# Side-chain swaps in a minibinder for a ferric uptake regulator

The target was the ferric uptake regulation protein from Nitrosomonadaceae: MERNTRQRNAILGVITEAGRPLSTQEILVEGQAAVPSLSIATVYRTLKDLITEGWIVPVKLPGEADRYELTKLGKHYHFKCSSCSKVFDIHERIKNNNLPAPADFIVESYDLILYGRCSECVPKPGGTEPGVAKHLV

The starting design was a 66-residue minibinder: DEEEEENIDYRTARGKYYFLRRLERRAIRKARAAGRATAQVRSNIRFARANMRKYYRRWMRELRAQ

Computed backbone of the complex, before any changes:
């Protein structure tokens, strides 16, 4: 029981500190800093428990393995970096009168996913662009 | 309090503090409703309290640096 508590707290602590959706591999690597014996199987089991308890939610992105983030009270959206594959939160909202809806339709909700380069992956002046050659078709 | 949390950026120390406060408050309510605290509920309270101090202090430092 104490081993499970320590492992669970390490995983929840990692997700809390990041403040963004994390992959299972990101959680594993960061969690191993506190609990070196942490296994991927324990990560999956713990994530399932934390979801059931309502502390985290899965973030579903088209064609992507799930990410996991803290359960929030308000709506928010996501940005995926195409270079590093990290996912970030978007807290800003599109005003209702700017949504492209058909005439006489009432929009009750929307989802938003942005794709691009995050600040760490934006090309720097005079620098070499990361990873572009890997994507040659 | 919940309205204050609706637009909170959980990337910030302030946001992390409010998440942990919600964790603690829900765990305490669960213990009171059940008449006892399970091991998991006690662990949630201890985790929340320890980390709330950390993020509160970080939040205050960020405010002073502005």
């Amino acid at each position: 029981m104490e081993r499970n508590t320590r492992q669970r707290n390490a995983i929840l602590g990692v997700i809390t500190e990041a403040g963004r959706p994390l992959s299972t591999q990101e959680i594993l690597v960061e969690g191993q800093a506190a609990v070196p014996s942490l296994s991927i199987a324990t990560v999956y089991r713990t994530l399932k428990d934390l979801i059931t308890e309502g502390w985290i939610v899965p973030v579903k992105l088209p064609g992507e393995a799930d990410r996991y983030e803290l359960t929030k009270l308000g709506k928010h959206y996501h940005f995926k970096c195409s270079s590093c594959s990290k996912v970030f939160d978007i807290h800003e909202r599109i005003k209702n009168n700017n949504l492209p809806a058909p005439a006489d339709f009432i929009v009750e909700s929307y989802d938003l996913i942005l794709y691009g380069r995050c600040s760490e992956c934006v090309p720097k002046p005079g620098g070499t662009e990361p990873g572009v050659a890997k994507h040659l078709v | 309090d919940e309205e204050e949390e609706e637009n909170i950026d959980y990337r910030t120390a302030r946001g992390k503090y409010y998440f942990l406060r919600r964790l603690e408050r829900r765990a305490i309510r669960k213990a009171r409703a059940a008449g006892r605290a399970t091991a998991q509920v006690r662990s949630n309270i201890r985790f929340a309290r320890a980390n709330m101090r950390k993020y509160y202090r970080r939040w205050m430092r960020e405010l002073r640096a502005q």

The site included a helical stretch of the target from T5 to E17, a nonpolar patch around W55 and L70, and loop residues T71 to G74 and H91. The binder's first helix and following loop lay against those loop residues, its second helix covered the patch, and its third ran along the helical stretch.

All structures, and all verdicts on binding, came from computation rather than measurement. Each candidate was built from and compared with the template, meaning the best design so far.

## N44I

Under N44I, predicted affinity for the target fell sharply. N44, in the binder's third helix, had hydrogen-bonded to target R8. Isoleucine cannot make that bond and leaned against target W55 instead. Contacts also shifted around binder F19, so the loss may reflect both the missing bond and a changed fit.

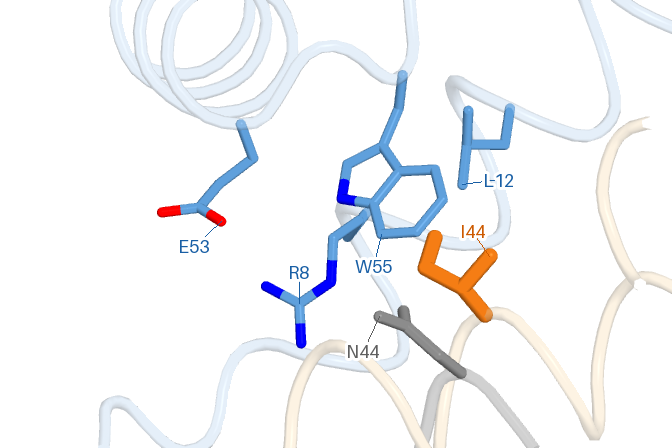
N44I with target R8, L12, E53 and W55, showing the old side chain in gray, the new one in orange and target residues in blue. Here and below, any dashes link polar atoms that lie close in one sampled model; only those that persist from model to model count as bonds in the text.

## F47Y and K54R

With F47Y and K54R together, the candidate modelled far worse than the template. In the third helix, F47 had rested on target N9, L12 and G13, while K54 only grazed target E17. No reliable binding arrangement emerged. Tyrosine's hydroxyl may suit that close-fitting spot poorly, but neither swap was tried alone.

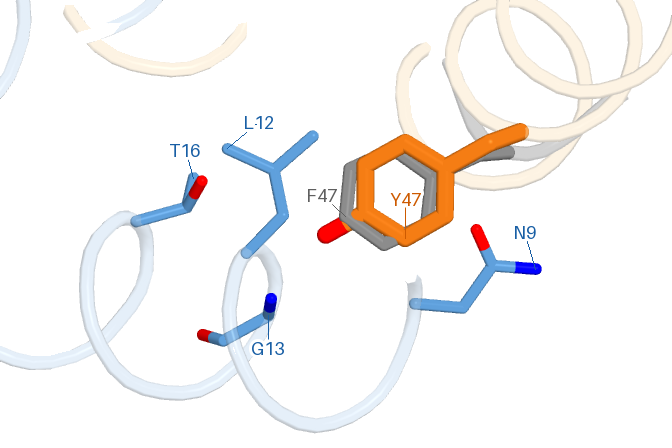
F47Y with target N9, L12, G13 and T16.

## Y55N

The Y55N variant's predicted affinity sank far below the template's. Binder Y55, also in the third helix, had lain against target T16 and hydrogen-bonded to E17. With asparagine, the binder could not be placed with confidence. The shorter side chain probably lacks the reach and surface to do both jobs.

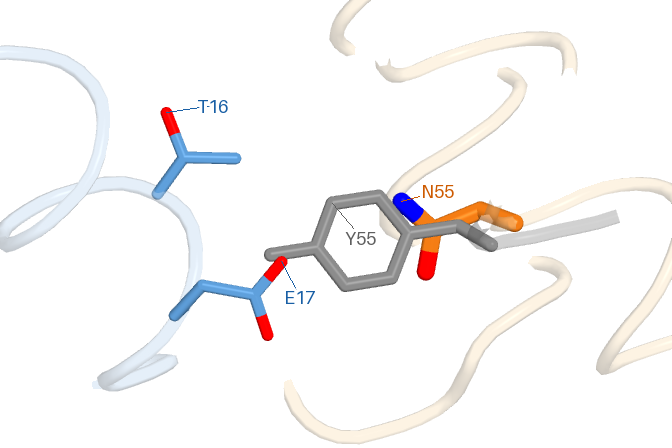
Y55N with target T16 and E17.

## E6R

Under E6R, predicted affinity held about steady. This first-helix position had touched target G74, and arginine added L73, while binder F19 lost contact with target L12. Tolerating a charge reversal suggests that charge mattered little here.

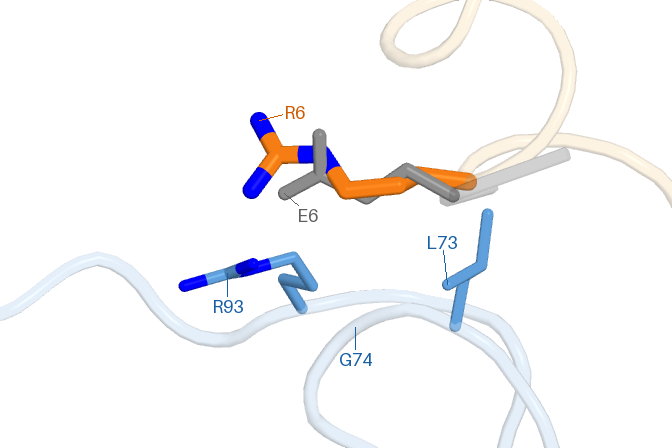
E6R with target L73, G74 and R93.

## I8L and F47E

Pairing I8L with F47E gave a far worse prediction than the template, and no dependable complex. Binder I8, in the loop, had only brushed target H91. F47E is the likelier cause, since it put a charge where a ring had covered target L12 and G13, though the pairing leaves that unproven.

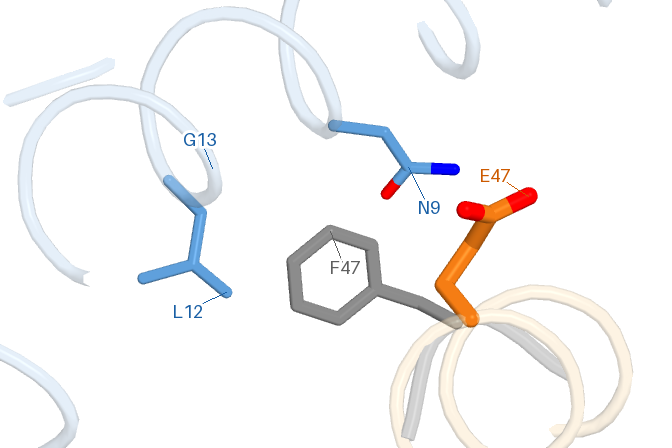
F47E, laid onto the earlier design's pose, with target N9, L12 and G13.

## R11H and Y55N

The R11H and Y55N variant's computed affinity dropped far below the template's. In the binder's loop, R11 had skimmed target G19, D89 and H91, whereas histidine skimmed A18 and G19. Binder N55 held no consistent contact, and the binder shifted position. Y55N had already fared very poorly alone, so this said little about histidine.

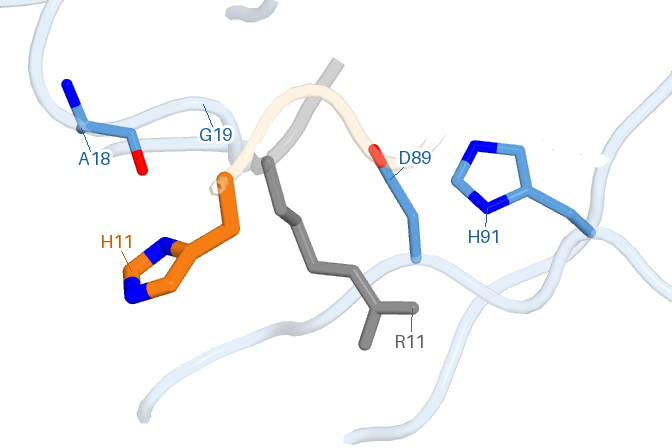
R11H with target A18, G19, D89 and H91.

## R11D

Under R11D, predicted affinity was essentially unchanged. Aspartate gave up arginine's faint contacts with target D89 and H91 and lightly met A18 and G19. Apparently this loop position did not need a positive charge.

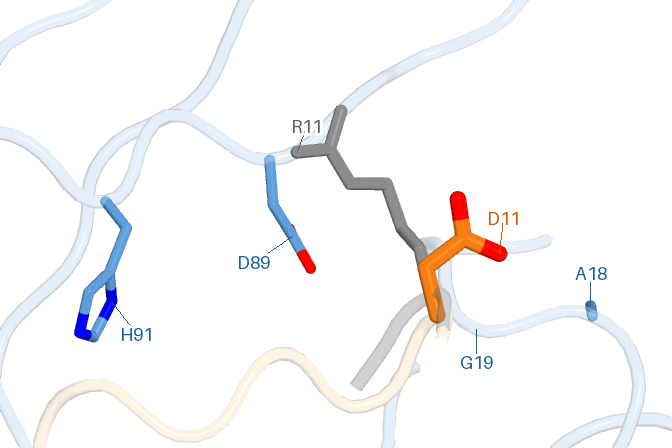
R11D with target A18, G19, D89 and H91.

## R11T

R11T modelled better than the template. Threonine kept only a glancing contact with target G19, so the contacts do not explain the gain. Simply removing arginine seems insufficient, since aspartate had not helped; a small, uncharged residue may suit the loop better. R11T was carried into the template.

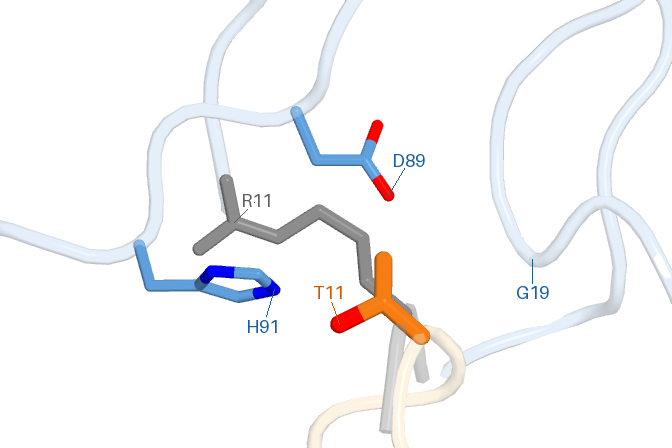
R11T with target G19, D89 and H91.

## N44K and Y55R

The N44K and Y55R variant's predicted affinity fell far below the template's. Its placement was uncertain, leaving no clear replacement for N44's hydrogen bond to target R8 or Y55's hold on target T16 and E17. Lysine might be repelled by R8, and arginine lacks tyrosine's ring, but their effects could not be separated.

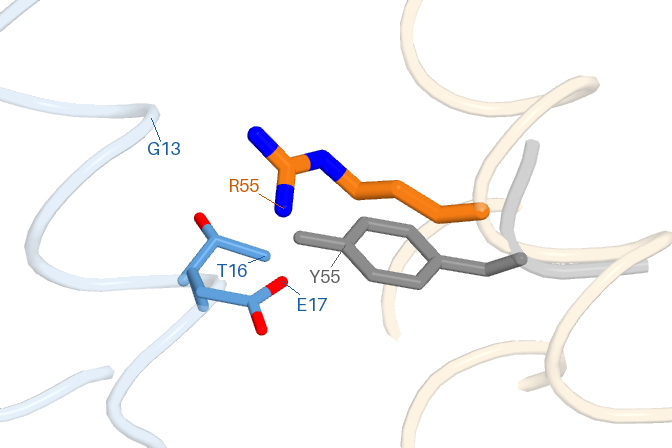
Y55R, laid onto the earlier design's pose, with target G13, T16 and E17.

## F19M

Under F19M, predicted affinity went down. F19, in the binder's second helix, had bridged target W55 and L70, but methionine kept only L70. Binder R26 also left target W55, and Y10 left L70. New hydrogen bonds to target E53 and G54 evidently did not compensate, suggesting that the patch prefers a broad, rigid ring here.

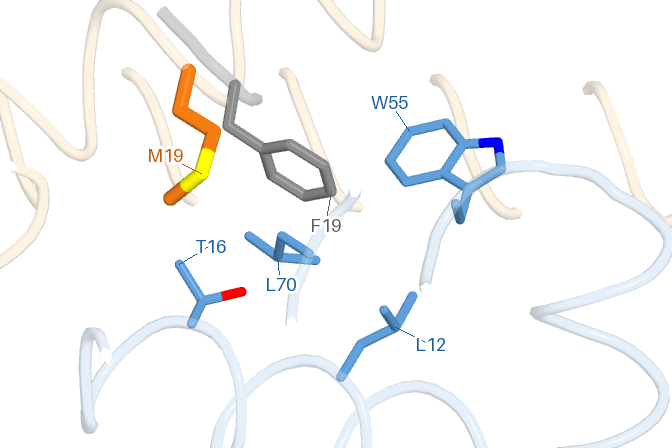
F19M with target L12, T16, W55 and L70.

## E6A and I8M

Together, E6A and I8M gave a better prediction than the template. Binder E6, by now only brushing target L73 and G74, became an alanine nestled against L73. Binder I8 had grazed target K72, and methionine also lightly reached H91. A closer nonpolar fit may have helped, but neither swap can be credited alone. Both joined R11T in the template.

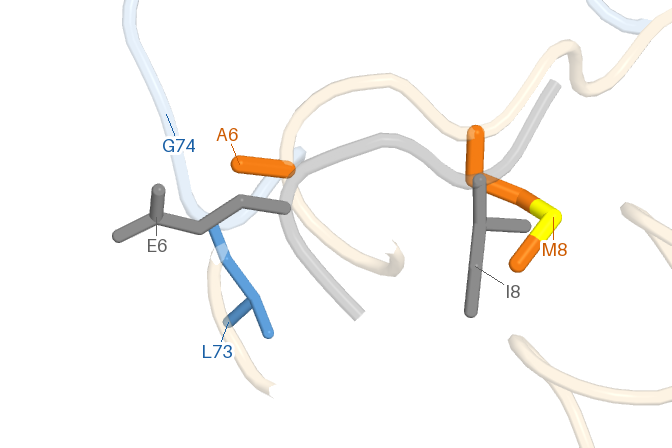
E6A and I8M with target L73 and G74.

## S43A and K54A

The S43A and K54A variant's computed affinity sank far below the template's, with no trustworthy arrangement on the target. In the template's third helix, S43 only skimmed target T5 and N9, and K54 skimmed E17. Such faint contacts hardly explain the drop, although S43 had hydrogen-bonded to target N9 in the starting design.

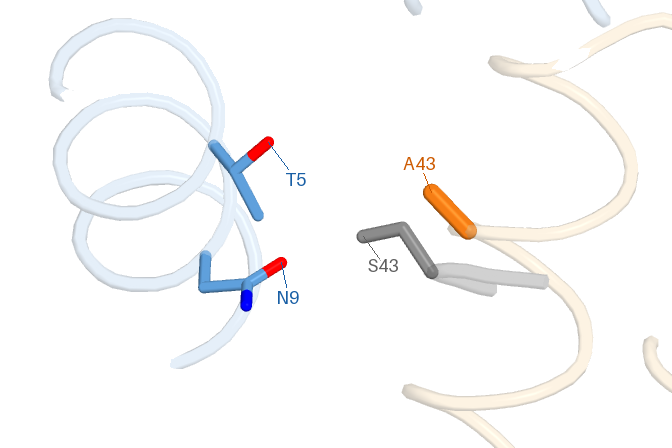
S43A with target T5 and N9.

## D9E

Under D9E, predicted affinity declined. D9, in the binder's loop, had both leaned on target H91 and hydrogen-bonded to it. Glutamate kept the touch but lost the bond, and neighboring Y10 lost target G19. With the charge unchanged, the extra carbon probably misplaced the carboxylate.

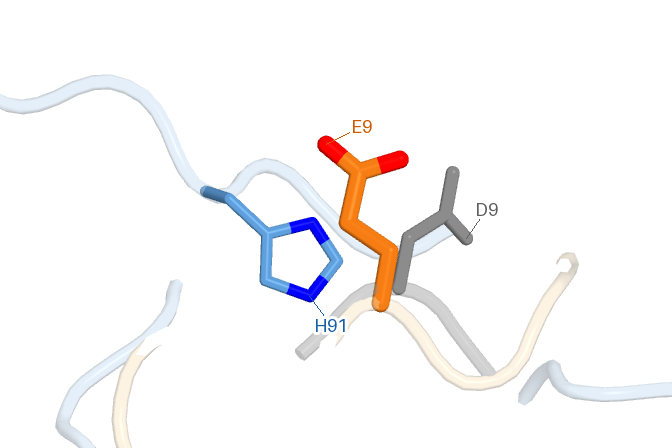
D9E with target H91.

## Q40N

Q40N modelled worse than the template. Q40, in the binder's third helix, had made only faint contact with target R8, and the shorter asparagine actually sat more firmly against it. The contacts leave this loss unexplained, though asparagine is generally less comfortable in helices than glutamine.

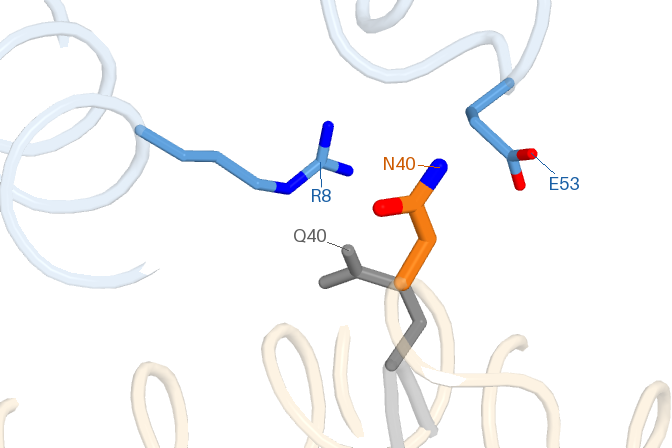
Q40N with target R8 and E53.

## D9P

The D9P variant's predicted affinity dropped far below the template's. Like glutamate, proline touched target H91 without hydrogen-bonding to it. It also removed the charge and restricted the binder's backbone, which may explain the larger loss.

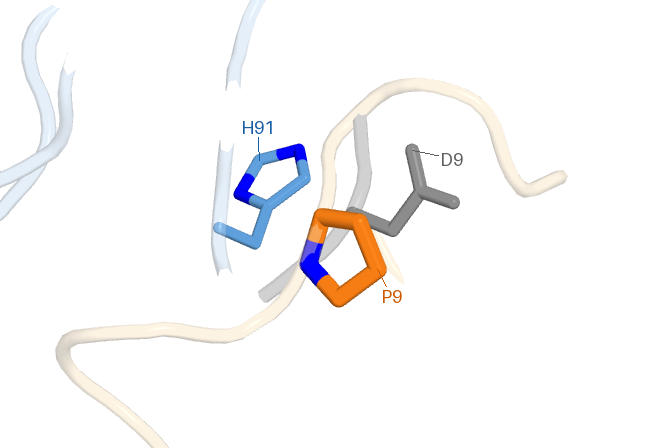
D9P with target H91.

## E5K

Under E5K, predicted affinity stayed about level. E5, in the binder's first helix, had rested on target L73, whereas lysine found no lasting partner. Neither that contact nor the negative charge appeared essential, and the template kept E5.

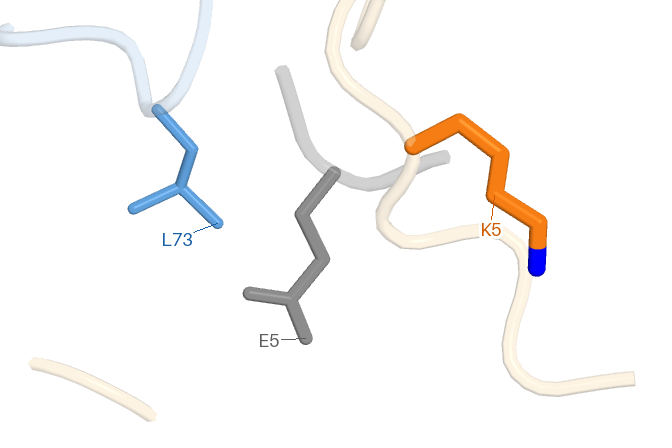
E5K with target L73.

## L23M

L23M gave a better prediction than the template. At this second-helix position, methionine lay against target W55 just as leucine had, and binder F47 now reached W55 too. The flexible side chain may have let the helices settle more closely around the tryptophan. The swap was kept.

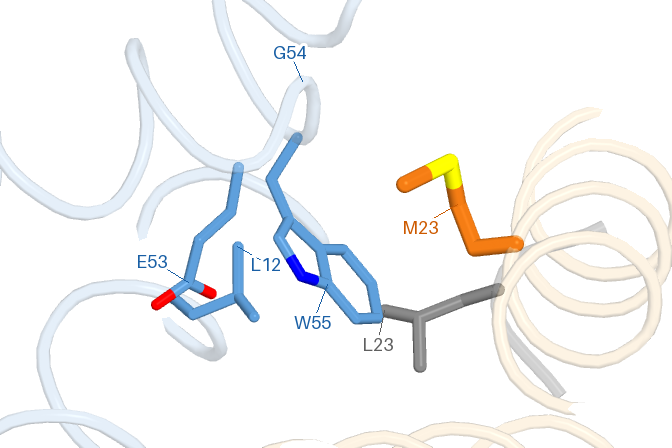
L23M with target L12, E53, G54 and W55.

## What this target wants from a binder

The best design carried E6A, I8M, R11T and L23M. It was predicted to bind far better than the starting design, with a confidently modelled interface.

Its sequence was: DEEEEANMDYTTARGKYYFLRRMERRAIRKARAAGRATAQVRSNIRFARANMRKYYRRWMRELRAQ

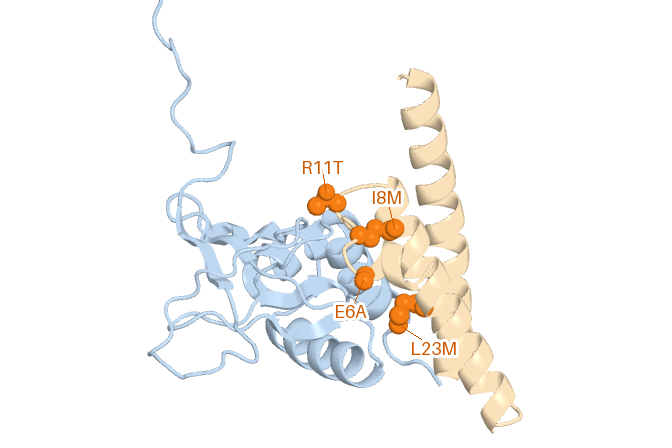
The final complex, with the target in pale blue, the binder in pale orange and side chains that differ from the start as orange spheres.

The predictions favor nonpolar cover for target W55 and L70, with an aromatic ring at binder position 19 and methionine over leucine at 23. They also favor keeping binder F47 against target L12, G13 and W55, though it was only ever changed alongside another swap.

Around that core, they favor polar groups with the proper reach: binder D9 for target H91, N44 for target R8, and Y55 for target T16 and E17. Binder K16, R22 and R58 added backbone hydrogen bonds or a salt bridge, but were never varied.

At the edge, the predictions favor threonine at binder position 11 and the A6 and M8 pair, whose backbones hydrogen-bonded to target G74 and K72 in the final model. Charge reversals at binder positions 5, 6 and 11 made little difference. The changes to avoid are those that remove the hydrogen bonds at 9, 44 or 55, replace the ring at 19, shorten Q40, or strip S43 and K54 together.